A binder for the SMI1/KNR4 family protein from Blautia faces a mixed chemical problem. The site combines backbone groups that need hydrogen bonds, nonpolar side chains that favor burial, and charges that are costly to strip of water.

Target sequence: MKLPASYKAFLSCSNGMELFCGEEGSSLVSCTIYSLKEALNQKEFWNNTPILSDPEFTYHLPILCLQDIGDITMNLQAVSEGRDDYLCYPAPDTDRFNLPFNEWLERYIVCQGHEFWFFLNP

Starting minibinder, 92 residues: MSEKRMKLERETTLPDDGDFAPSWNEARQILEAHADELSAERRAAIAENDAHVDEAEAAGRGVSPRYLLVDEDGRRYVLRFDGNNITIEPAQ

Predicted starting complex, target first:
Amino acid sequence: MKLPASYKAFLSCSNGMELFCGEEGSSLVSCTIYSLKEALNQKEFWNNTPILSDPEFTYHLPILCLQDIGDITMNLQAVSEGRDDYLCYPAPDTDRFNLPFNEWLERYIVCQGHEFWFFLNP
Amino acid sequence: MSEKRMKLERETTLPDDGDFAPSWNEARQILEAHADELSAERRAAIAENDAHVDEAEAAGRGVSPRYLLVDEDGRRYVLRFDGNNITIEPAQ
């Protein structure tokens, strides 16, 4: 299963990343980007959790966790099809960000951890 | 392969002046629409970055943003966005 180039680059340079963590009392979302090992462990958790094991998620890899929101997943089937809309938001109707990993991450950092996708939901 | 977990630290920087970064104006519009959901510290950081973008544009200067990471051993790295890719390199 192929991973997007920007995500592979991230994984080759780091063993996970913490963004905006430790900001007490702000209620703003912190982000934990999983290491590869953590992402695979989290996938196993998804596969063993009835509400998260829907066939729709068969090719989804959870790659990061937003505090109080949940995992954002990467749809590896969409990646294999050459689509840029492979990142999925954990909402009731599973939305897509329409952004590749590198663009999502940069926007998240520039927006200081704000949930920017609610404003620019294309 | 890195065995290090990293944490984002941010110095005050401007958005990238090339093809590597999203428009700061787009980010500013998003943040202004949700300003009451941001801490005073985050609003101040946004205002500072906005002033730096205006200053750089007025001067015709480009700047590369510096997104600093610190690993578990306290070593510092620079995160950059390069077109469709990411680079993480030791800070000098």

Every outcome comes from comparing predicted interfaces, so structures and effects alike are computed, not measured. Substitutions are always in the binder and are made on the running best, initially the starting design.

## Design 1

Tyr67Leu/Ile86His is predicted to bind far worse. Both are strand positions: Tyr67 rests on target Ile109 and Val110, and Ile86 on target Ser6, Phe101 and Asn102. The variant cannot be placed reliably, but shrinking one side chain and making the other polar plausibly weakens packing.

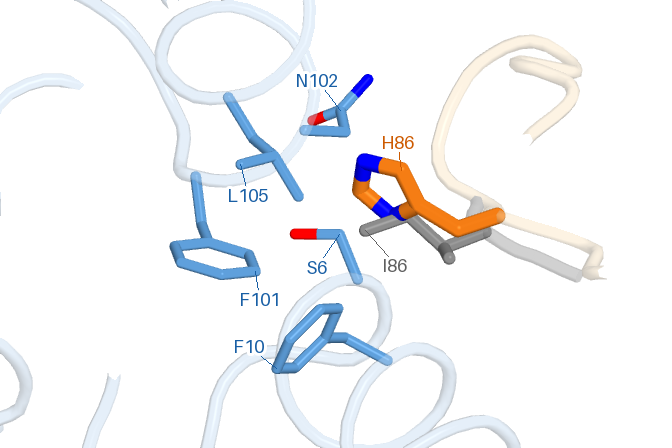
Ile86His near target Ser6, Phe101 and Asn102, with the old side chain gray, the new one orange and target residues blue. In every panel, a dashed line is a polar contact in that particular model; only those that persist from model to model count as bonds in the text.

## Design 2

With Arg42Gln/Asn84Asp, computed binding goes down. Arg42, in the binder's second helix, forms a salt bridge with target Glu23 and packs against target Phe20, Leu28 and Gln112, while loop residue Asn84 only grazes the surface. Glutamine cannot supply arginine's charge, though the new pose is too uncertain to establish a cause.

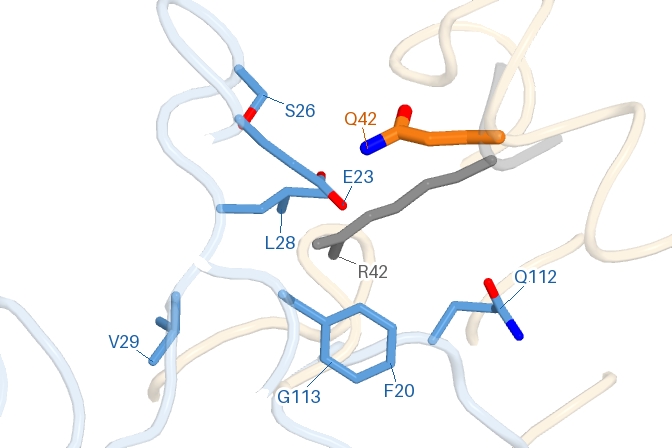
Arg42Gln, overlaid on the earlier pose, near target Phe20, Glu23 and Gln112.

## Design 3

His34Leu/Arg42Asn underperforms badly in silico. His34, in the binder's first helix, lies against target His114 and Phe119. No dependable pose emerges, and losing either that ring or the Arg42 salt bridge could be responsible.

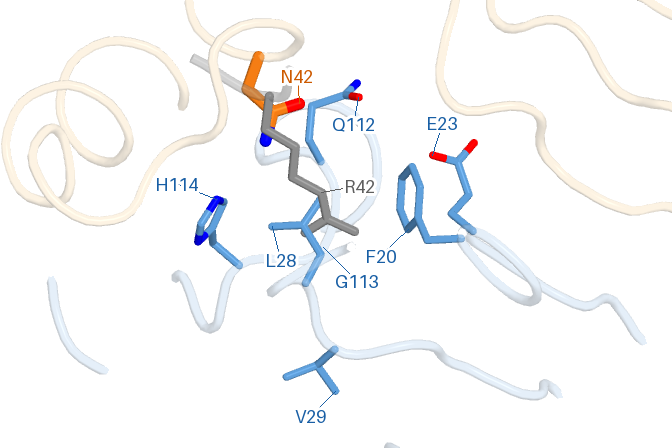
Arg42Asn near target Phe20, Glu23 and Gln112.

## Design 4

Met1Ile/Ile46Met is predicted to bind worse. The binder's first residue hardly reaches the target, whereas helical Ile46 meets target Gln112. Flexible methionine may fit there less well, but the variant's placement is unresolved.

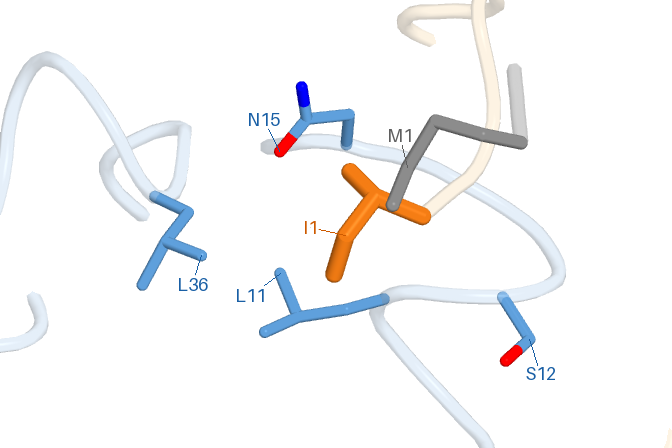
Met1Ile near target Leu11 and Ser12.

## Design 5

Computed binding goes up with Met6Phe/Ala45Gln, which becomes the running best. In the binder's first strand, Phe6 keeps the backbone hydrogen bonds to target Gly16 and Glu18 and extends its packing from target Ser14 to Met17. Helical position 45 goes from grazing target Gln112 to no steady contact. Burial of the ring is the likelier explanation, although the pose also shifts and neither substitution is tested alone.

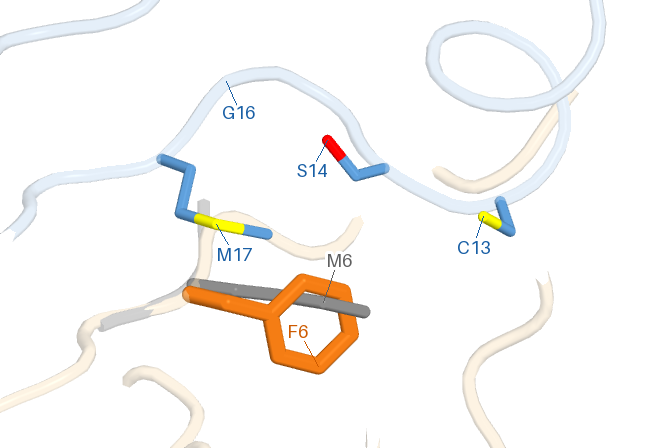
Met6Phe beside target Ser14, Gly16 and Met17.

## Design 6

Lys4Tyr/Ile88Val sends computed binding sharply down. Loop position 4 loses its backbone hydrogen bond to target Asn15, while the smaller strand residue Val88 still touches target Cys13. Tyrosine has the same backbone groups as lysine, so the loss may reflect the accompanying shift in pose.

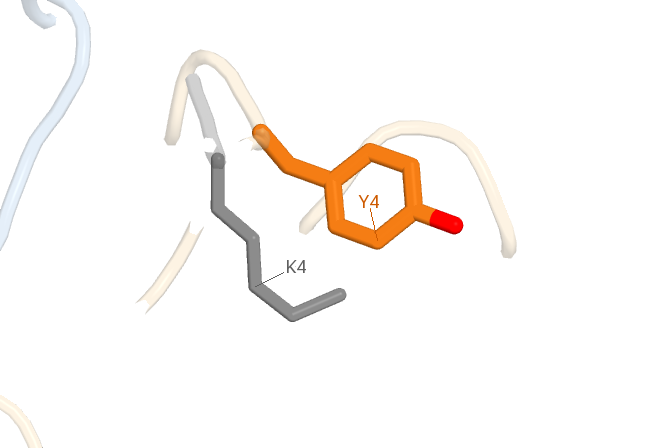
Lys4Tyr, with no target residue close enough to draw.

## Design 7

Ser2Thr/Arg10Phe leaves computed binding about level and is not kept. Loop position 2 gives up a backbone hydrogen bond to target Ser12, and strand position 10 leaves target Phe20 and Leu28. In the shifted pose, binder Ala27 gains contact with target Val110, perhaps compensating.

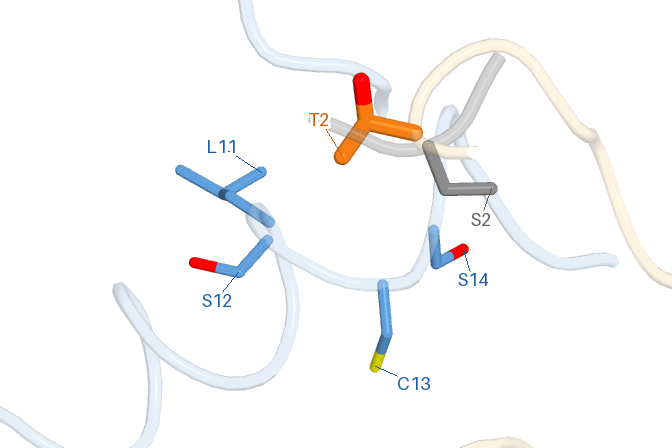
Ser2Thr near target Ser12, Cys13 and Ser14.

## Design 8

Ser23Lys/Asn84Glu is predicted to bind far better and becomes the running best. Position 23 in the first helix, previously without a steady partner, now forms a salt bridge with target Glu106. Glu84 settles against target Ala5 and Ser6, which asparagine only brushed. The pose shifts too, bringing binder Glu11 onto target Ile109 and binder Phe20 onto target Val110. Charge pairing and longer reach may both contribute.

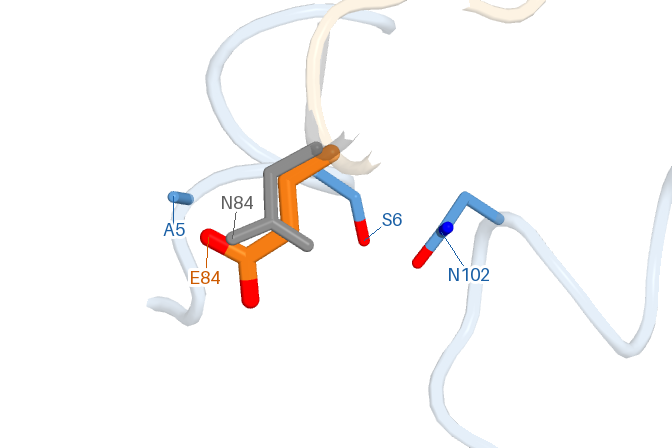
Asn84Glu near target Ala5, Ser6 and Asn102.

## Design 9

Leu31Asp/Gly83Gln underperforms by a wide margin in silico. Helical Leu31 packs against target Cys111, Gln112 and His114, whereas aspartate holds none of these contacts. Loop position 83 keeps its backbone hydrogen bond to target Asn102. Suspicion therefore falls on Asp31, a short, charged residue that is costly to bury.

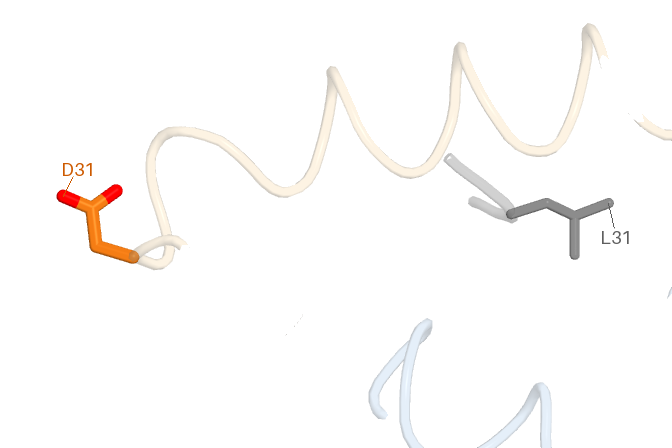
Leu31Asp, with the old binder overlaid on the new pose and no target residue near enough to draw.

## Design 10

With Leu8Phe/Ile86Leu, computed binding drops steeply. Strand position 8 retains its backbone bond to target Glu18 and its packing against target Leu19, Phe20 and Ile109. Position 86 trades target Ser6, Phe101 and Asn102 for Phe10, and binder Phe6 loses target Met17. Both substitutions preserve hydrophobicity, which suggests a problem of shape.

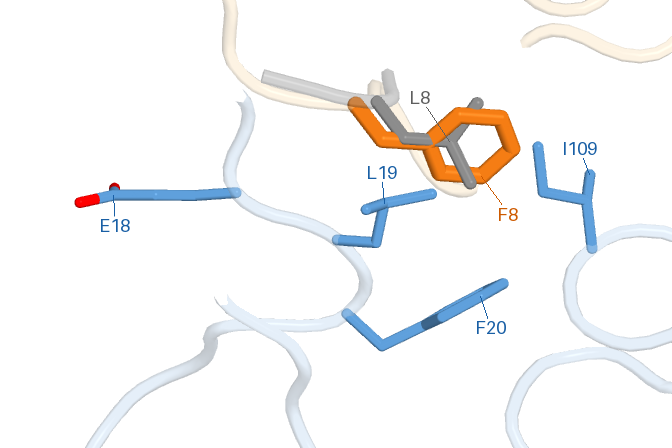
Leu8Phe among target Glu18, Leu19, Phe20 and Ile109.

## Design 11

Glu11Ile outperforms the running best in silico and replaces it. This first-strand position keeps its contact with target Ile109 but gives up a hydrogen bond to target Gln112, while binder Lys23 gains target Val110. A nonpolar neighbor probably suits target Ile109 better, since a hydrogen bond need not repay the cost of partly dehydrating a carboxylate.

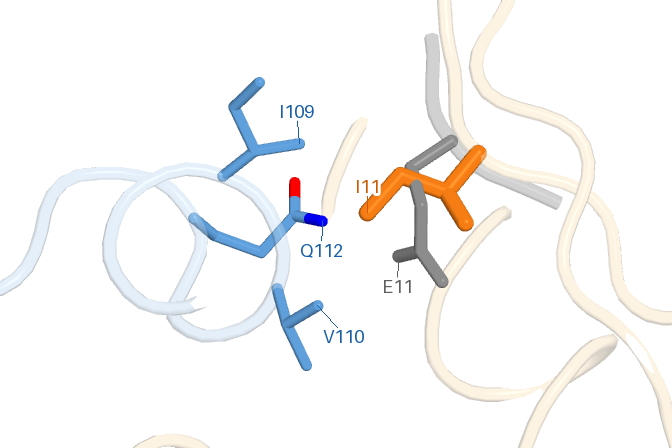
Glu11Ile beside target Ile109, Val110 and Gln112.

## Design 12

Gly83Asn is predicted to bind about equally well, and glycine stays. The hydrogen bond to target Asn102 persists. It uses the binder's backbone, which may explain why adding this side chain matters little.

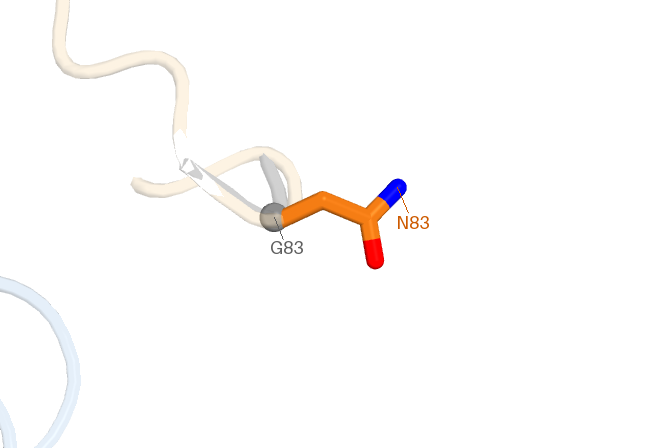
Gly83Asn, with no target residue within drawing distance.

## Design 13

Lys23Thr/Arg42Trp lowers computed binding. Threonine only skims target Val110, where lysine lay against both Glu106 and Val110. Tryptophan keeps target Phe20 and reaches Gln112, but forfeits the salt bridge to target Glu23. Binder Glu26 also loses its bridge to target Arg107, so weaker charge pairing is a reasonable inference.

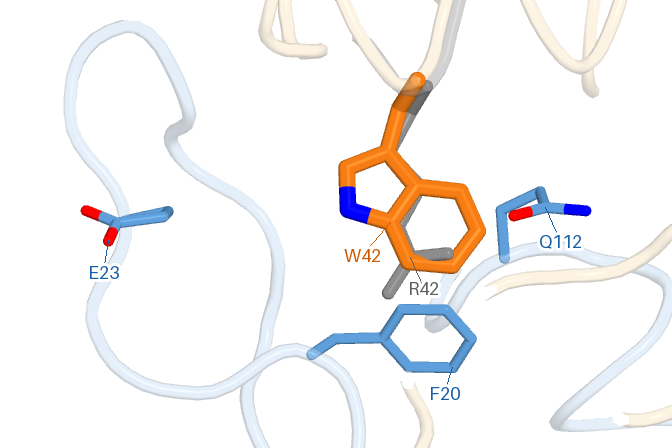
Arg42Trp near target Phe20, Glu23 and Gln112.

## Design 14

Glu84Asp makes little difference to computed binding and is not carried forward. The shorter acid keeps target Ala5 but loses Ser6, and binder Lys23 slips off target Val110. Those lost contacts appear dispensable.

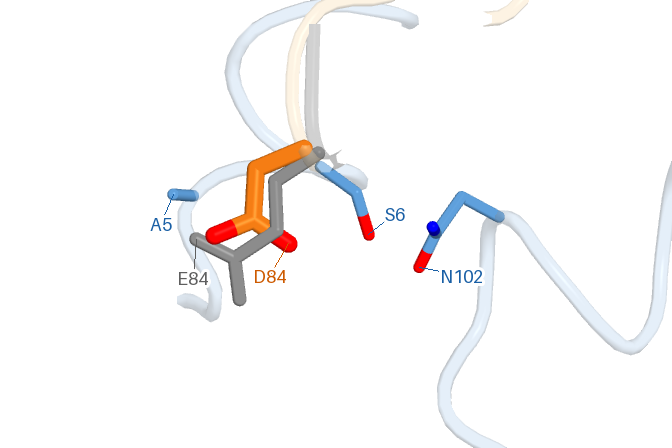
Glu84Asp near target Ala5, Ser6 and Asn102.

## Design 15

Met1Leu/Glu84Asp roughly ties in silico, so the running best stands. Asp84 again holds only target Ala5. Position 1 moves from brushing target Leu11 and Ser12 to brushing Cys13 and Ser14, consistent with a loosely engaged terminus.

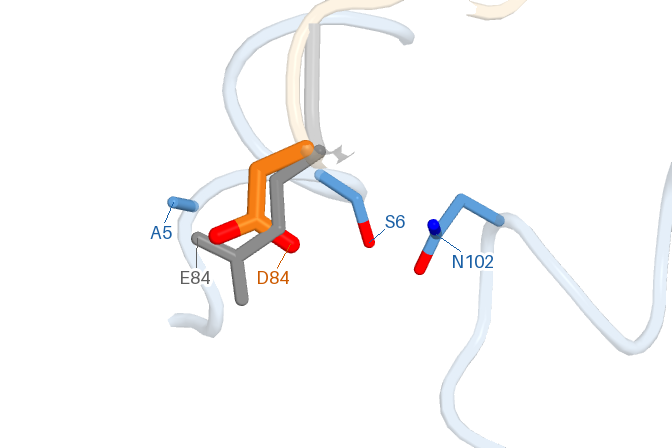
Glu84Asp in the double substitution, with target Ala5, Ser6 and Asn102.

## Design 16

Ile88Lys is predicted to bind worse. Lysine still lies against target Cys13 and adds a hydrogen bond to its backbone, but binder Leu8 loses target Leu19. Putting a charge where isoleucine packed may cost more than the new bond returns.

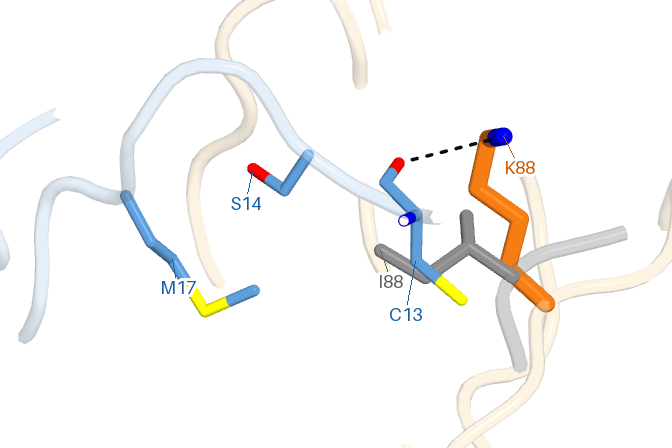
Ile88Lys beside target Cys13, Ser14 and Met17.

## Design 17

With Arg5Lys/Ala27Gln, computed binding is essentially unchanged, and neither is kept. Loop position 5 retains its salt bridge to target Glu38 but loses the bridge to Glu18 and a hydrogen bond to Asn15. Helical position 27 still meets target Val110 and Cys111. The contacts do not clearly explain why the losses cost so little.

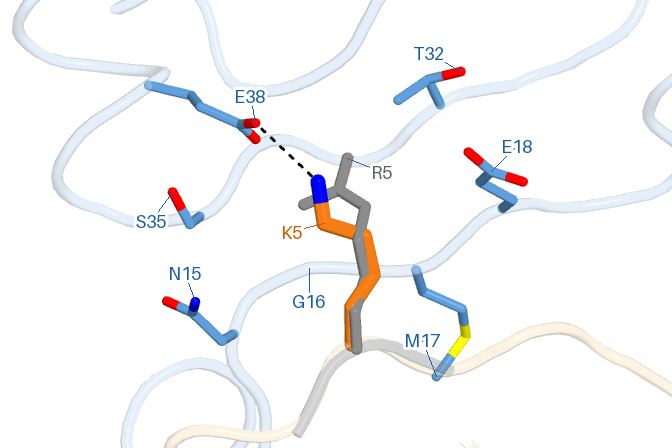
Arg5Lys near target Asn15, Glu18 and Glu38.

## What the predictions favor

The best overall is design 11, which carries Met6Phe/Glu11Ile/Ser23Lys/Ala45Gln/Asn84Glu and is predicted to bind far better than the start.

Final sequence: MSEKRFKLERITTLPDDGDFAPKWNEARQILEAHADELSAERRAQIAENDAHVDEAEAAGRGVSPRYLLVDEDGRRYVLRFDGENITIEPAQ

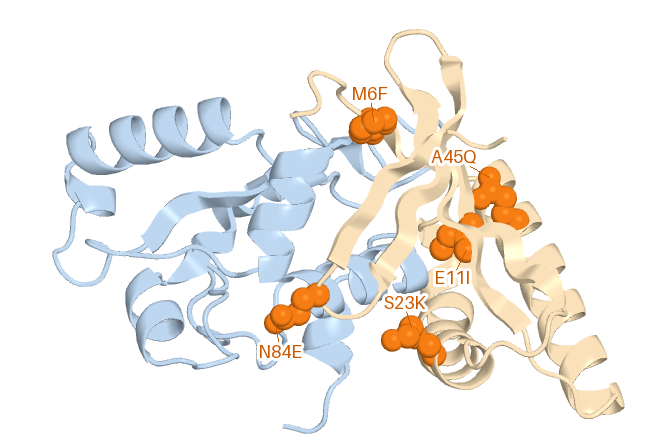
The final complex, with the target pale blue, the binder pale orange and side chains that differ from the start as orange spheres.

The predictions favor a binder whose residues 4, 6 and 8 pair backbone to backbone with target Asn15, Gly16 and Glu18, surrounded by well-fitted nonpolar side chains. Binder Phe6 covers target Met17, binder Leu8, Ile11 and Tyr67 gather around target Ile109, and binder Leu31 meets target Cys111. Binder Ile86 and Ile88 rest on target Phe101 and Cys13, respectively, and the ring of binder His34 lies against target His114 and Phe119.

Near the target's acids, long, positive side chains are favored: Arg42 for target Glu23, Lys23 beside target Glu106, and arginine or lysine at position 5 for target Glu38. Either acid serves at binder position 84.

The predictions argue against glutamate at binder position 11 and lysine at 88, even though each offers a hydrogen bond. Less certainly, because these substitutions come in pairs, they discourage a charge at 31, aromatic bulk at 4 or 8, and replacing Arg42, Tyr67 or Ile86.